Biochemist: The target is a ferrous iron transporter FeoA-like domain-containing protein from unclassified Verrucomicrobiota, possibly just one domain of it: MKRSNKETCCASAARRRLNELPSGSRGVVHHIETAETALHRLMAMGLCVGREIKVVRQGNPLILGLLGARIGVSSRLAHHVVVQPSCCGSTRDCQS

The starting binder is a nanobody, numbered sequentially along its chain: EVQLVESGGGLVQPGGSLRLSCAASGRTSSIQYMAWFRQAPGQEREFVAGIILSGGRRLYADSVRGRFTNSRDNSKNTLYLQMNSLRAEDTAVYYCAADEMFIVNQFERASGFDYWGQGTLVTVSS

This is the structural model for those sequences.
């Protein structure tokens, strides 16, 4: 549940769009807003709800780390992928 | 929407040259990768050349390396393929393709490109 600890930023940091996370970030896919053909291809490669991903390099293209592959993705496509940032340690649940 | 229109195909003798053009229009700012593919009758489409737009890195199939040159117009939105030292085996319909994504180290796959032109025929015949 809620924690008053200063280190609770992960859960309270809200879900973010993939193109808003800084380079080097990790996160878990929360949902994908649209079924565009290119996003469908990413989903077929394993970009699905619950999948951990890495922003190898932010930009246009964003270089996405997914299941050991690196994929250049336009910032426009990345905007439609909503991610829960993986900033929390093992000792606490994050909160909003 | 992105539209791609190829031009410049034709009949040429072995050893000759042609320059293909691909004019892109529409929402071109989201394109990350453009490529040329070709398809001979009864064959799968095969990668010929590509360019990663953000850094200008050019990629070539081994069968065309040293003979074909991929380039973009500085005014943007037009991709060129200069084809020199043409051989009968280069006879094919040449397609321009564009994608809003690419897989690092898998640039040569034809499946899954977002946008394709209608193609331009190149015939190399004596």
């Amino acid at each position: 549940m809620k924690r008053s600890n200063k280190e609770t930023c992960c859960a309270s940091a809200a879900r973010r769009r993939l193109n808003e996370l800084p380079s080097g970030s990790r996160g878990v896919v929360h949902h994908i807003e649209t079924a565009e053909t290119a996003l469908h291809r990413l989903m077929a490669m394993g970009l699905c709800v619950g999948r951990e991903i890495k922003v190898v390099r932010q930009g246009n293209p964003l270089i996405l780390g997914l299941l050991g592959a690196r994929i250049g993705v336009s910032s426009r496509l990345a905007h439609h992928v909503v991610v829960q940032p993986s900033c929390c340690g093992s000792t606490r649940d994050c909160q909003s | 929407e992105v539209q791609l229109v190829e031009s410049g195909g034709g009949l040429v003798q072995p050893g000759g040259s042609l320059r293909l053009s691909c004019a892109a229009s529409g929402r071109t700012s989201s394109i990350q990768y453009m490529a040329w593919f070709r398809q001979a009758p009864g064959q799968e489409r095969e990668f010929v050349a590509g360019i990663i737009l953000s850094g200008g890195r050019r990629l070539y199939a081994d069968s065309v390396r040293g003979r074909f040159t991929n380039s973009r117009d500085n005014s943007k939105n037009t991709l060129y393929l200069q084809m020199n030292s043409l051989r009968a085996e280069d006879t094919a319909v040449y397609y321009c393709a564009a994608d809003e994504m690419f897989i690092v180290n898998q640039f040569e796959r034809a499946s899954g490109f977002d946008y394709w032109g209608q193609g331009t025929l190149v015939t190399v015949s004596s």

Where does it sit?

Structural biologist: On a site combining target helices (Thr37, Ala38, Arg41, Leu42, Met45, Arg76, Leu77), strands (Ile63, Ala69 through Val73) and loops (Asn60, Pro61, Ser74). The binder's CDR3 makes most of the contacts, pairing its backbone with target Arg70, Gly72 and Ser74, while CDR1 reaches Asn60 and Arg76. The structures here are models, and every effect on binding is a prediction drawn from them.

Biochemist: Taking the starting design as the baseline, what do binder mutations Leu53Val and Gly112Leu do together?

Structural biologist: Leu53, in CDR2, has no stable target contact, and Gly112, in CDR3, hydrogen-bonds through its backbone to target Arg41. Predicted binding is stronger, so the pair enters the baseline. Val53 stays clear of the target, Leu112 keeps the bond, and binder Met101 stops packing against Arg41. Those contacts don't explain the gain, and neither mutation can be credited alone.

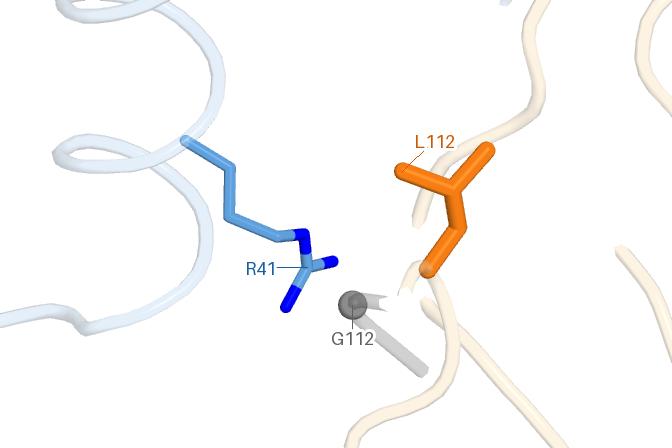
Binder mutation Gly112Leu beside target Arg41, with the old side chain gray, the new one orange and target residues blue. Each close-up shows one of several predicted models, with close polar atoms joined by dashes; the text follows the consensus of the predictions, so the two can differ.

Biochemist: What about Arg57Glu in the binder's CDR2?

Structural biologist: That arginine has no lasting contact with the target. The charge reversal is computed to be unfavorable. Glutamate makes no contact either, so the interface offers no explanation.

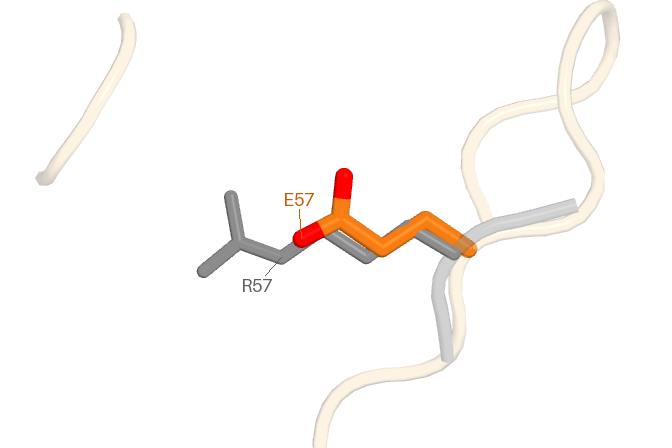
Binder mutation Arg57Glu, with no target residue near enough to draw.

Biochemist: And Phe102Ser in CDR3?

Structural biologist: Phe102 rests against target Pro61 and Gly72 and shares a backbone hydrogen bond with Gly72. With serine, predicted binding is far weaker, and the model cannot place the binder reliably. Glycine leaves a strand's surface exposed for a flat ring to cover, and serine is probably too small and polar for that job.

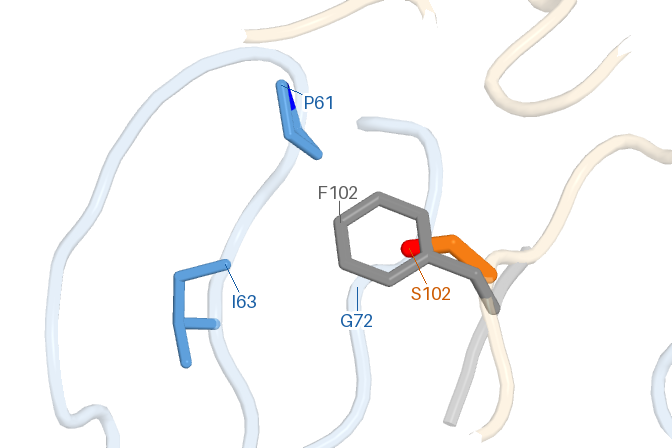
Binder mutation Phe102Ser with target Pro61, Ile63 and Gly72.

Biochemist: How does Arg27Ser fare in CDR1?

Structural biologist: Arg27 packs against target Arg76, although both are positive. The mutation is computed to be unfavorable. Serine loses the contact, suggesting that the packing is worth more than relief from the repulsion.

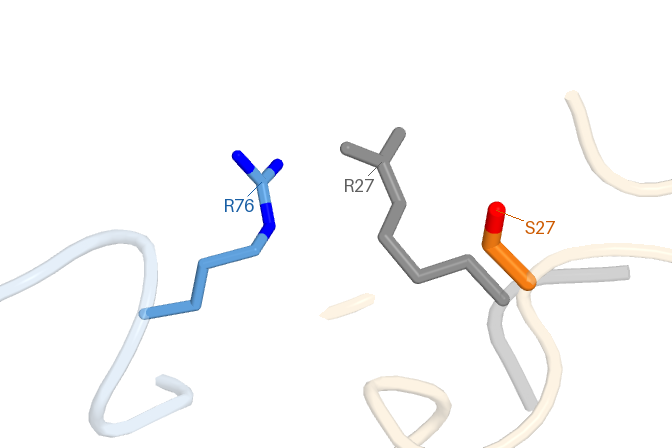
Binder mutation Arg27Ser with target Arg76.

Biochemist: What happens with Ser29Ala plus Ser54Leu?

Structural biologist: Ser29, in CDR1, grazes target Asn60, and Ser54, in CDR2, lies against target Pro61. This variant's predicted binding is weaker. Alanine and leucine keep those same contacts, so the cause is unclear and could lie with either.

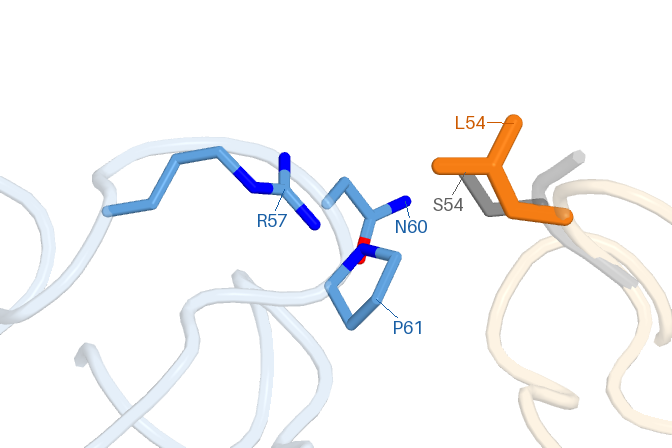
Binder mutation Ser54Leu with target Arg57, Asn60 and Pro61.

Biochemist: And Arg27Met?

Structural biologist: This again replaces the arginine lying against target Arg76. Predicted binding is essentially unchanged, and the baseline keeps arginine. Methionine preserves the packing without the charge, so a long side chain seems to be what matters.

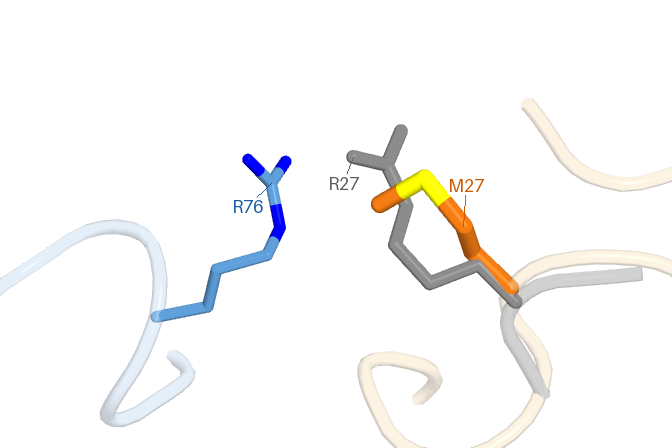
Binder mutation Arg27Met with target Arg76.

Biochemist: What does Gln32Asn do in CDR1?

Structural biologist: Gln32 hydrogen-bonds to target Asn60 and packs against it, Pro61 and Ser74. Shortening it is computed to be unfavorable. Asparagine still touches Pro61 and Ser74, and binder Met101 regains target Arg41, but the Asn60 contacts disappear. With one methylene fewer, the amide probably falls short.

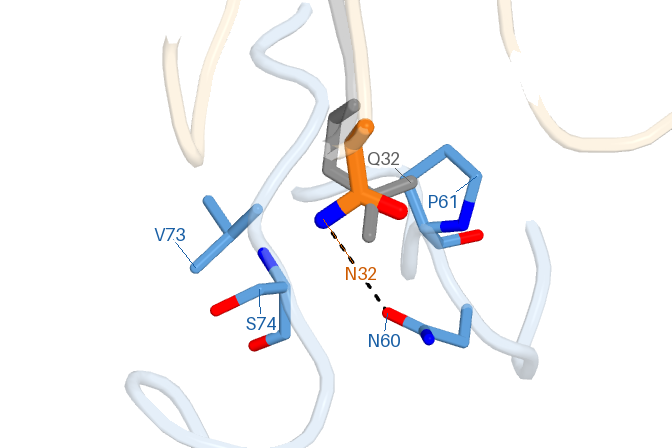
Binder mutation Gln32Asn with target Asn60, Pro61, Val73 and Ser74.

Biochemist: What about Ser54Gly?

Structural biologist: Ser54 is the CDR2 residue against target Pro61. Predicted binding is weaker with glycine. The contact vanishes with the side chain, and the loop may also become floppier.

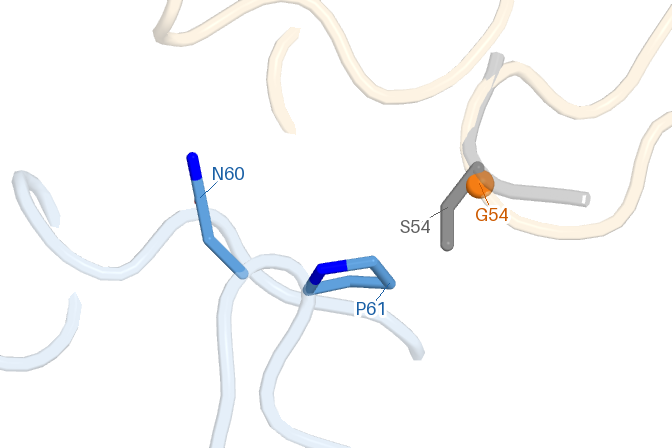
Binder mutation Ser54Gly with target Asn60 and Pro61.

Biochemist: And Ile103Phe in CDR3?

Structural biologist: Ile103 nestles against target Met45 and Ile71. The mutation is computed to be strongly unfavorable. Phenylalanine keeps both partners and adds target Arg41, while binder Ile52, Met101 and Val104 pick up target Pro61, Arg41 and Ile63, respectively. However, binder Arg27 leaves target Arg76, and binder Gln32 loses its Asn60 hydrogen bond and Pro61 packing. The bulkier ring probably shifts the binder and loosens CDR1, so new contacts need not mean a better fit.

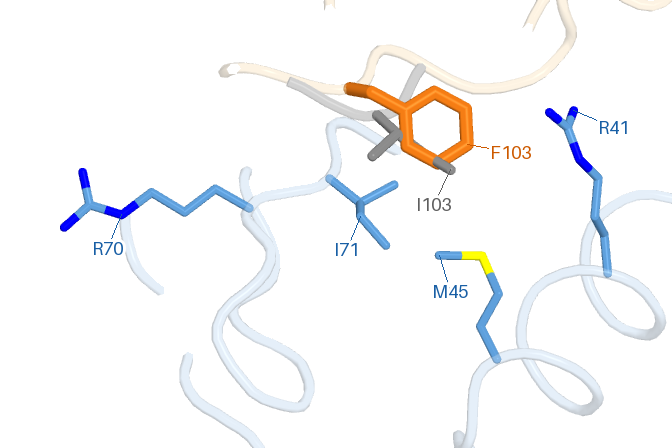
Binder mutation Ile103Phe with target Arg41, Met45, Arg70 and Ile71.

Biochemist: How about Arg27Ala?

Structural biologist: The baseline's arginine still leans on target Arg76, and with alanine, predicted binding is weaker. Like serine, alanine loses that contact, whereas methionine keeps it. All three fit the idea that this position needs reach.

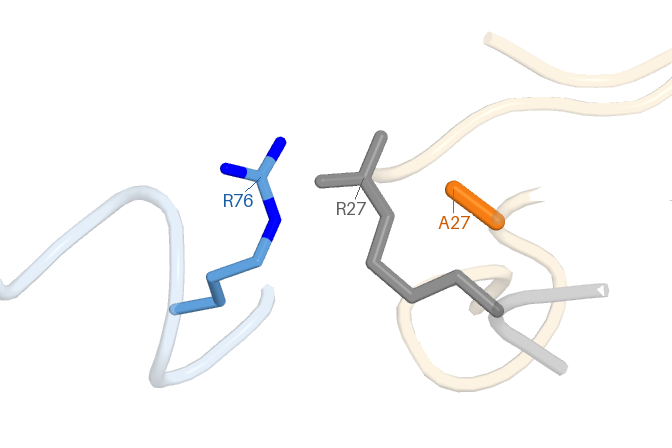
Binder mutation Arg27Ala with target Arg76.

Biochemist: What comes of Asp99Trp with Met101Gln?

Structural biologist: In CDR3, Asp99 forms a salt bridge with target Arg41, and Met101 sits against target Leu42 and Val73. The pair is computed to be highly unfavorable, with no trustworthy binding pose. Tryptophan may crowd the interface, or glutamine's polar amide may suit the hydrophobic patch poorly; this variant cannot separate the two.

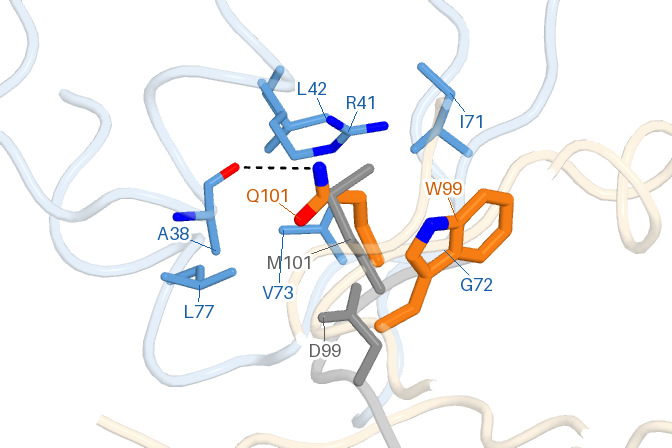
Binder mutations Asp99Trp and Met101Gln with target Ala38, Arg41, Leu42, Ile71, Gly72, Val73 and Leu77.

Biochemist: And Ser54Tyr with Ser111Ala?

Structural biologist: Ser54 contacts target Pro61, while Ser111, in CDR3, only brushes target Arg41. Together they give weaker predicted binding. Tyrosine lies against target Asn60 instead of Pro61, and alanine loses touch with Arg41. Either could be responsible, although no replacement for Ser54 has helped.

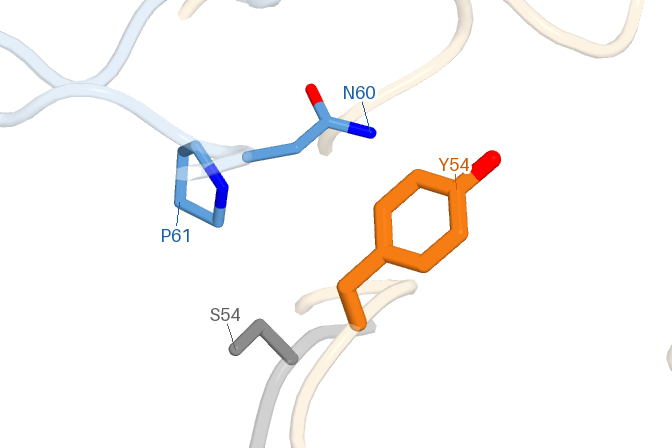
Binder mutation Ser54Tyr with target Asn60 and Pro61.

Biochemist: What does Val104Glu do in CDR3?

Structural biologist: Val104 packs against target Arg70, and their backbones share a hydrogen bond. Glutamate is computed to be favorable and joins the baseline. It keeps the same contacts. A negative charge beside arginine plausibly helps, though no salt bridge appears in the model.

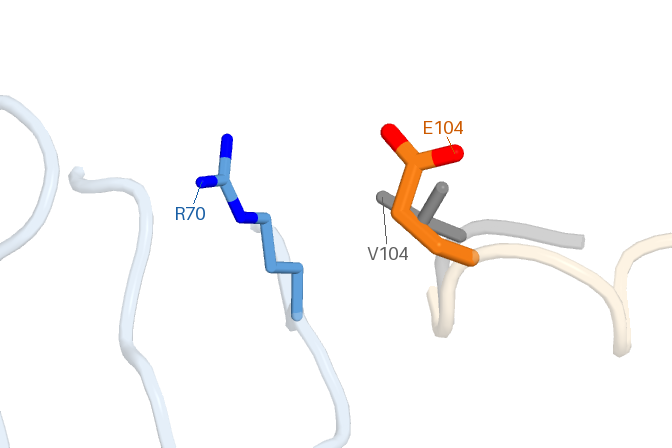
Binder mutation Val104Glu with target Arg70.

Biochemist: What about Glu100Leu together with Phe102Trp?

Structural biologist: Glu100, in CDR3, forms a salt bridge with target Arg76, hydrogen-bonds to Ser74 through both side chain and backbone, and packs against Leu77, though it sits near the like-charged Glu36. Phe102 covers target Pro61 and Gly72. Predicted binding is weaker for the pair. Leucine retains only the backbone bond and Leu77 packing. Tryptophan keeps the Gly72 contacts and trades Pro61 for target Ile63 and Ile71, while binder Gln32 gains target Val73. The lost polar contacts are a plausible cost, but this variant alone cannot assign blame.

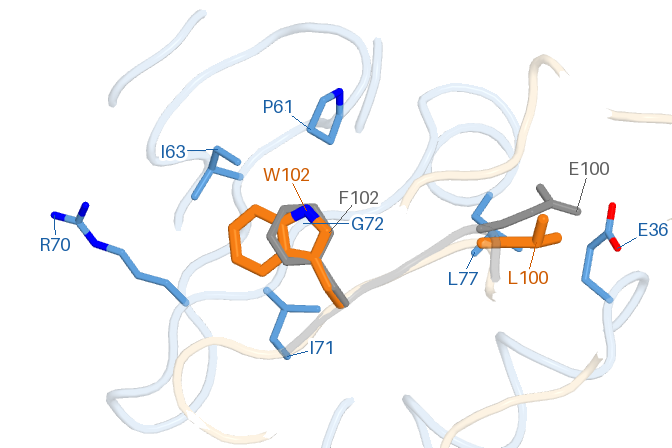
Binder mutations Glu100Leu and Phe102Trp with target Glu36, Pro61, Ile63, Arg70, Ile71, Gly72 and Leu77.

Biochemist: And Phe102Lys with Leu112Ile?

Structural biologist: Phe102 lies over target Pro61 and Gly72, and Leu112 has the backbone bond to target Arg41. Predicted binding is much weaker, and no dependable pose emerges. Given the result with serine, I suspect the loss of the ring, here with a charge put on a nonpolar surface, but Leu112Ile may contribute.

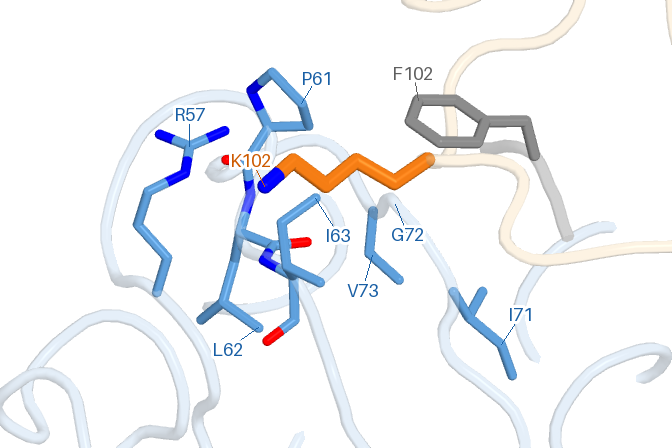
Binder mutation Phe102Lys, laid onto the earlier design's pose, with target Arg57, Pro61, Leu62, Ile63, Ile71, Gly72 and Val73.

Biochemist: What about Phe102Trp alone?

Structural biologist: It replaces the same ring over target Pro61 and Gly72. This time the change is computed to be favorable, and it is carried into the baseline. Tryptophan gives up Pro61, packs against target Ile63, Ile71 and Gly72, and retains the backbone bond. Its broader ring probably covers the hydrophobic strand surface better. That also points to Glu100Leu as the liability in the earlier pair.

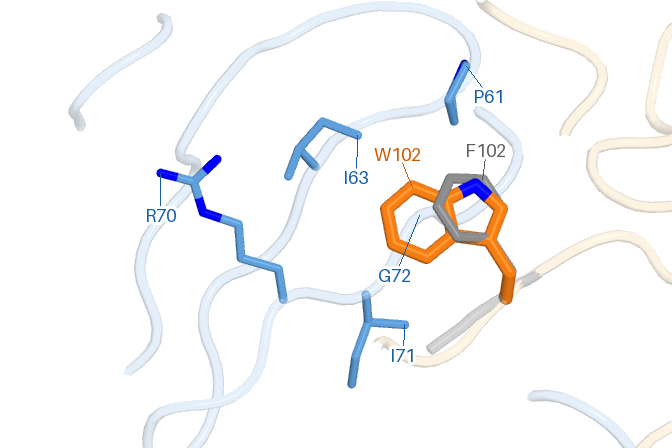
Binder mutation Phe102Trp with target Pro61, Ile63, Arg70, Ile71 and Gly72.

Biochemist: How does Glu104Trp with Asp114His fare?

Structural biologist: Glu104 packs against target Arg70 and, besides the backbone pairing, now has a further hydrogen bond to that residue's backbone. Asp114, in CDR3, touches target Thr37 and forms a salt bridge with Arg41. The combination is computed to be unfavorable. Packing and backbone pairing survive, but the further hydrogen bond and the salt bridge go. Each mutation removes an acid beside a target arginine, so either or both may matter.

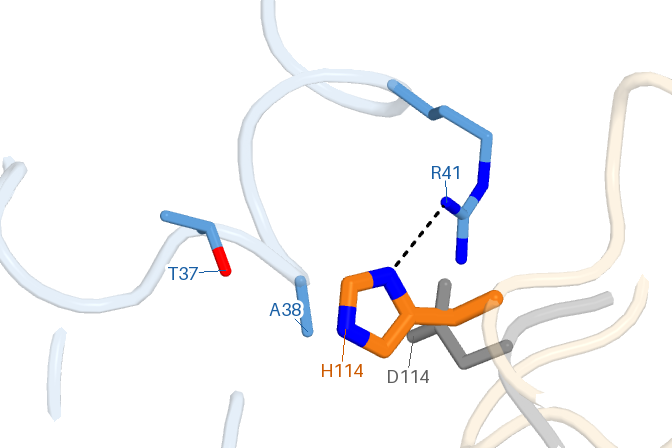
Binder mutation Asp114His with target Thr37, Ala38 and Arg41.

Biochemist: And Asp99Ala?

Structural biologist: Asp99 also forms a salt bridge with target Arg41. Its removal is computed to be about neutral, and the baseline keeps aspartate. Alanine makes no stable contact, but binder Ser111 gains a backbone hydrogen bond to Arg41, and binder Gln32 packs against target Asn60. These may compensate, and Asp114 is still available to Arg41. Losing this bridge therefore seems unlikely to explain the collapse of Asp99Trp with Met101Gln.

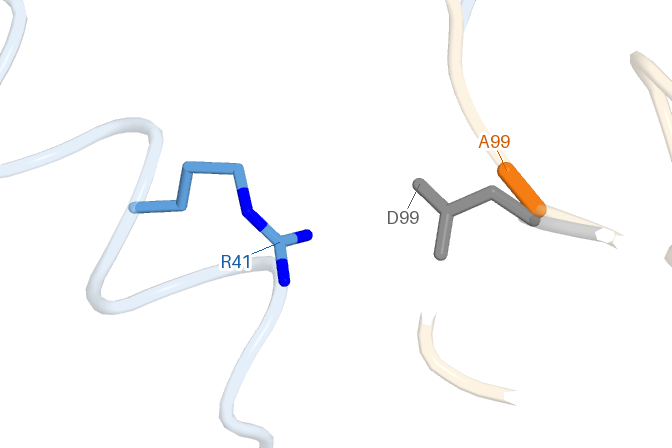
Binder mutation Asp99Ala with target Arg41.

Biochemist: What does Ser30Asp do in CDR1?

Structural biologist: Ser30 only skims target Ser74 and Arg76. Predicted binding stays about level, so serine remains. Aspartate does pack against Arg76 and forms a salt bridge with it. Perhaps the cost of shedding water cancels the gain, or binder Glu100 already satisfies that arginine.

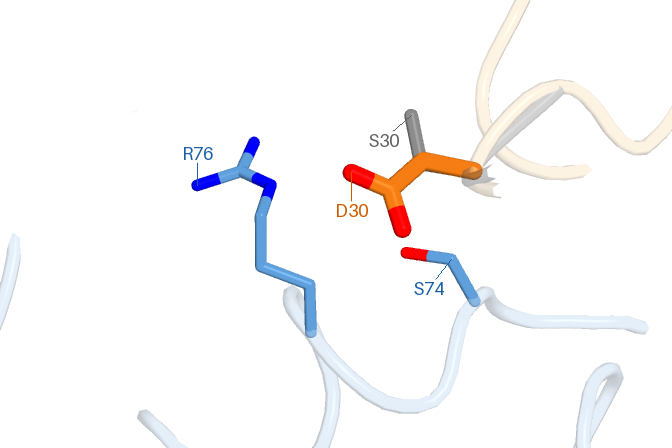
Binder mutation Ser30Asp with target Ser74 and Arg76.

Biochemist: Which design comes out best overall?

Structural biologist: The one carrying Leu53Val, Phe102Trp, Val104Glu and Gly112Leu. Its predicted binding is far stronger than the starting design's, and its interface is modelled with confidence: EVQLVESGGGLVQPGGSLRLSCAASGRTSSIQYMAWFRQAPGQEREFVAGIIVSGGRRLYADSVRGRFTNSRDNSKNTLYLQMNSLRAEDTAVYYCAADEMWIENQFERASLFDYWGQGTLVTVSS

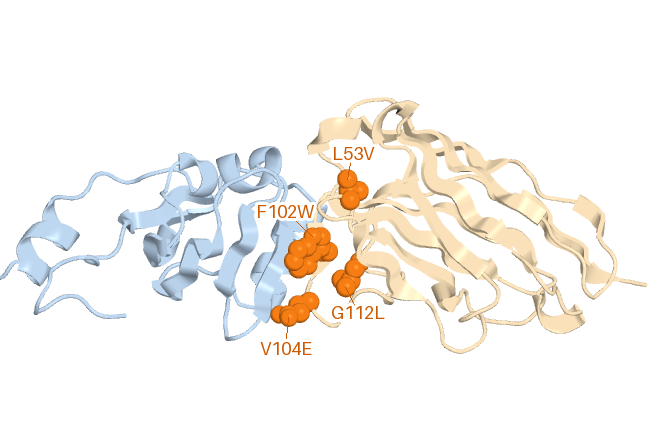
The whole final complex, with the target pale blue, the binder pale orange and side chains that differ from the start as orange spheres.

Biochemist: So what does this target want from a binder?

Structural biologist: The predictions favor a CDR3 that pairs its backbone with target Arg70, Gly72 and Ser74 and has a hydrophobic center. That means a large aromatic at binder position 102, with tryptophan preferred over Ile63, Ile71 and Gly72, and isoleucine rather than phenylalanine at 103, against Met45 and Ile71. Met101 covers target Leu42, though it is never varied alone.

Around that center they favor acids facing the target's arginines: binder Glu100 at Arg76, Glu104 at Arg70 and, less certainly, Asp114 at Arg41. Not every salt bridge pays, since removing binder Asp99 or adding Asp30 changes little. At the rim, they favor a long side chain at binder position 27 against target Arg76, glutamine at 32 to reach Asn60, and serine at 54 against Pro61. Binder Val53 and Leu112 are supported only as a pair.

They argue against small polar or charged residues at binder position 102, an aromatic ring at 103, shorter side chains such as alanine at 27, asparagine at 32 or glycine at 54, and glutamate in place of the binder's Arg57.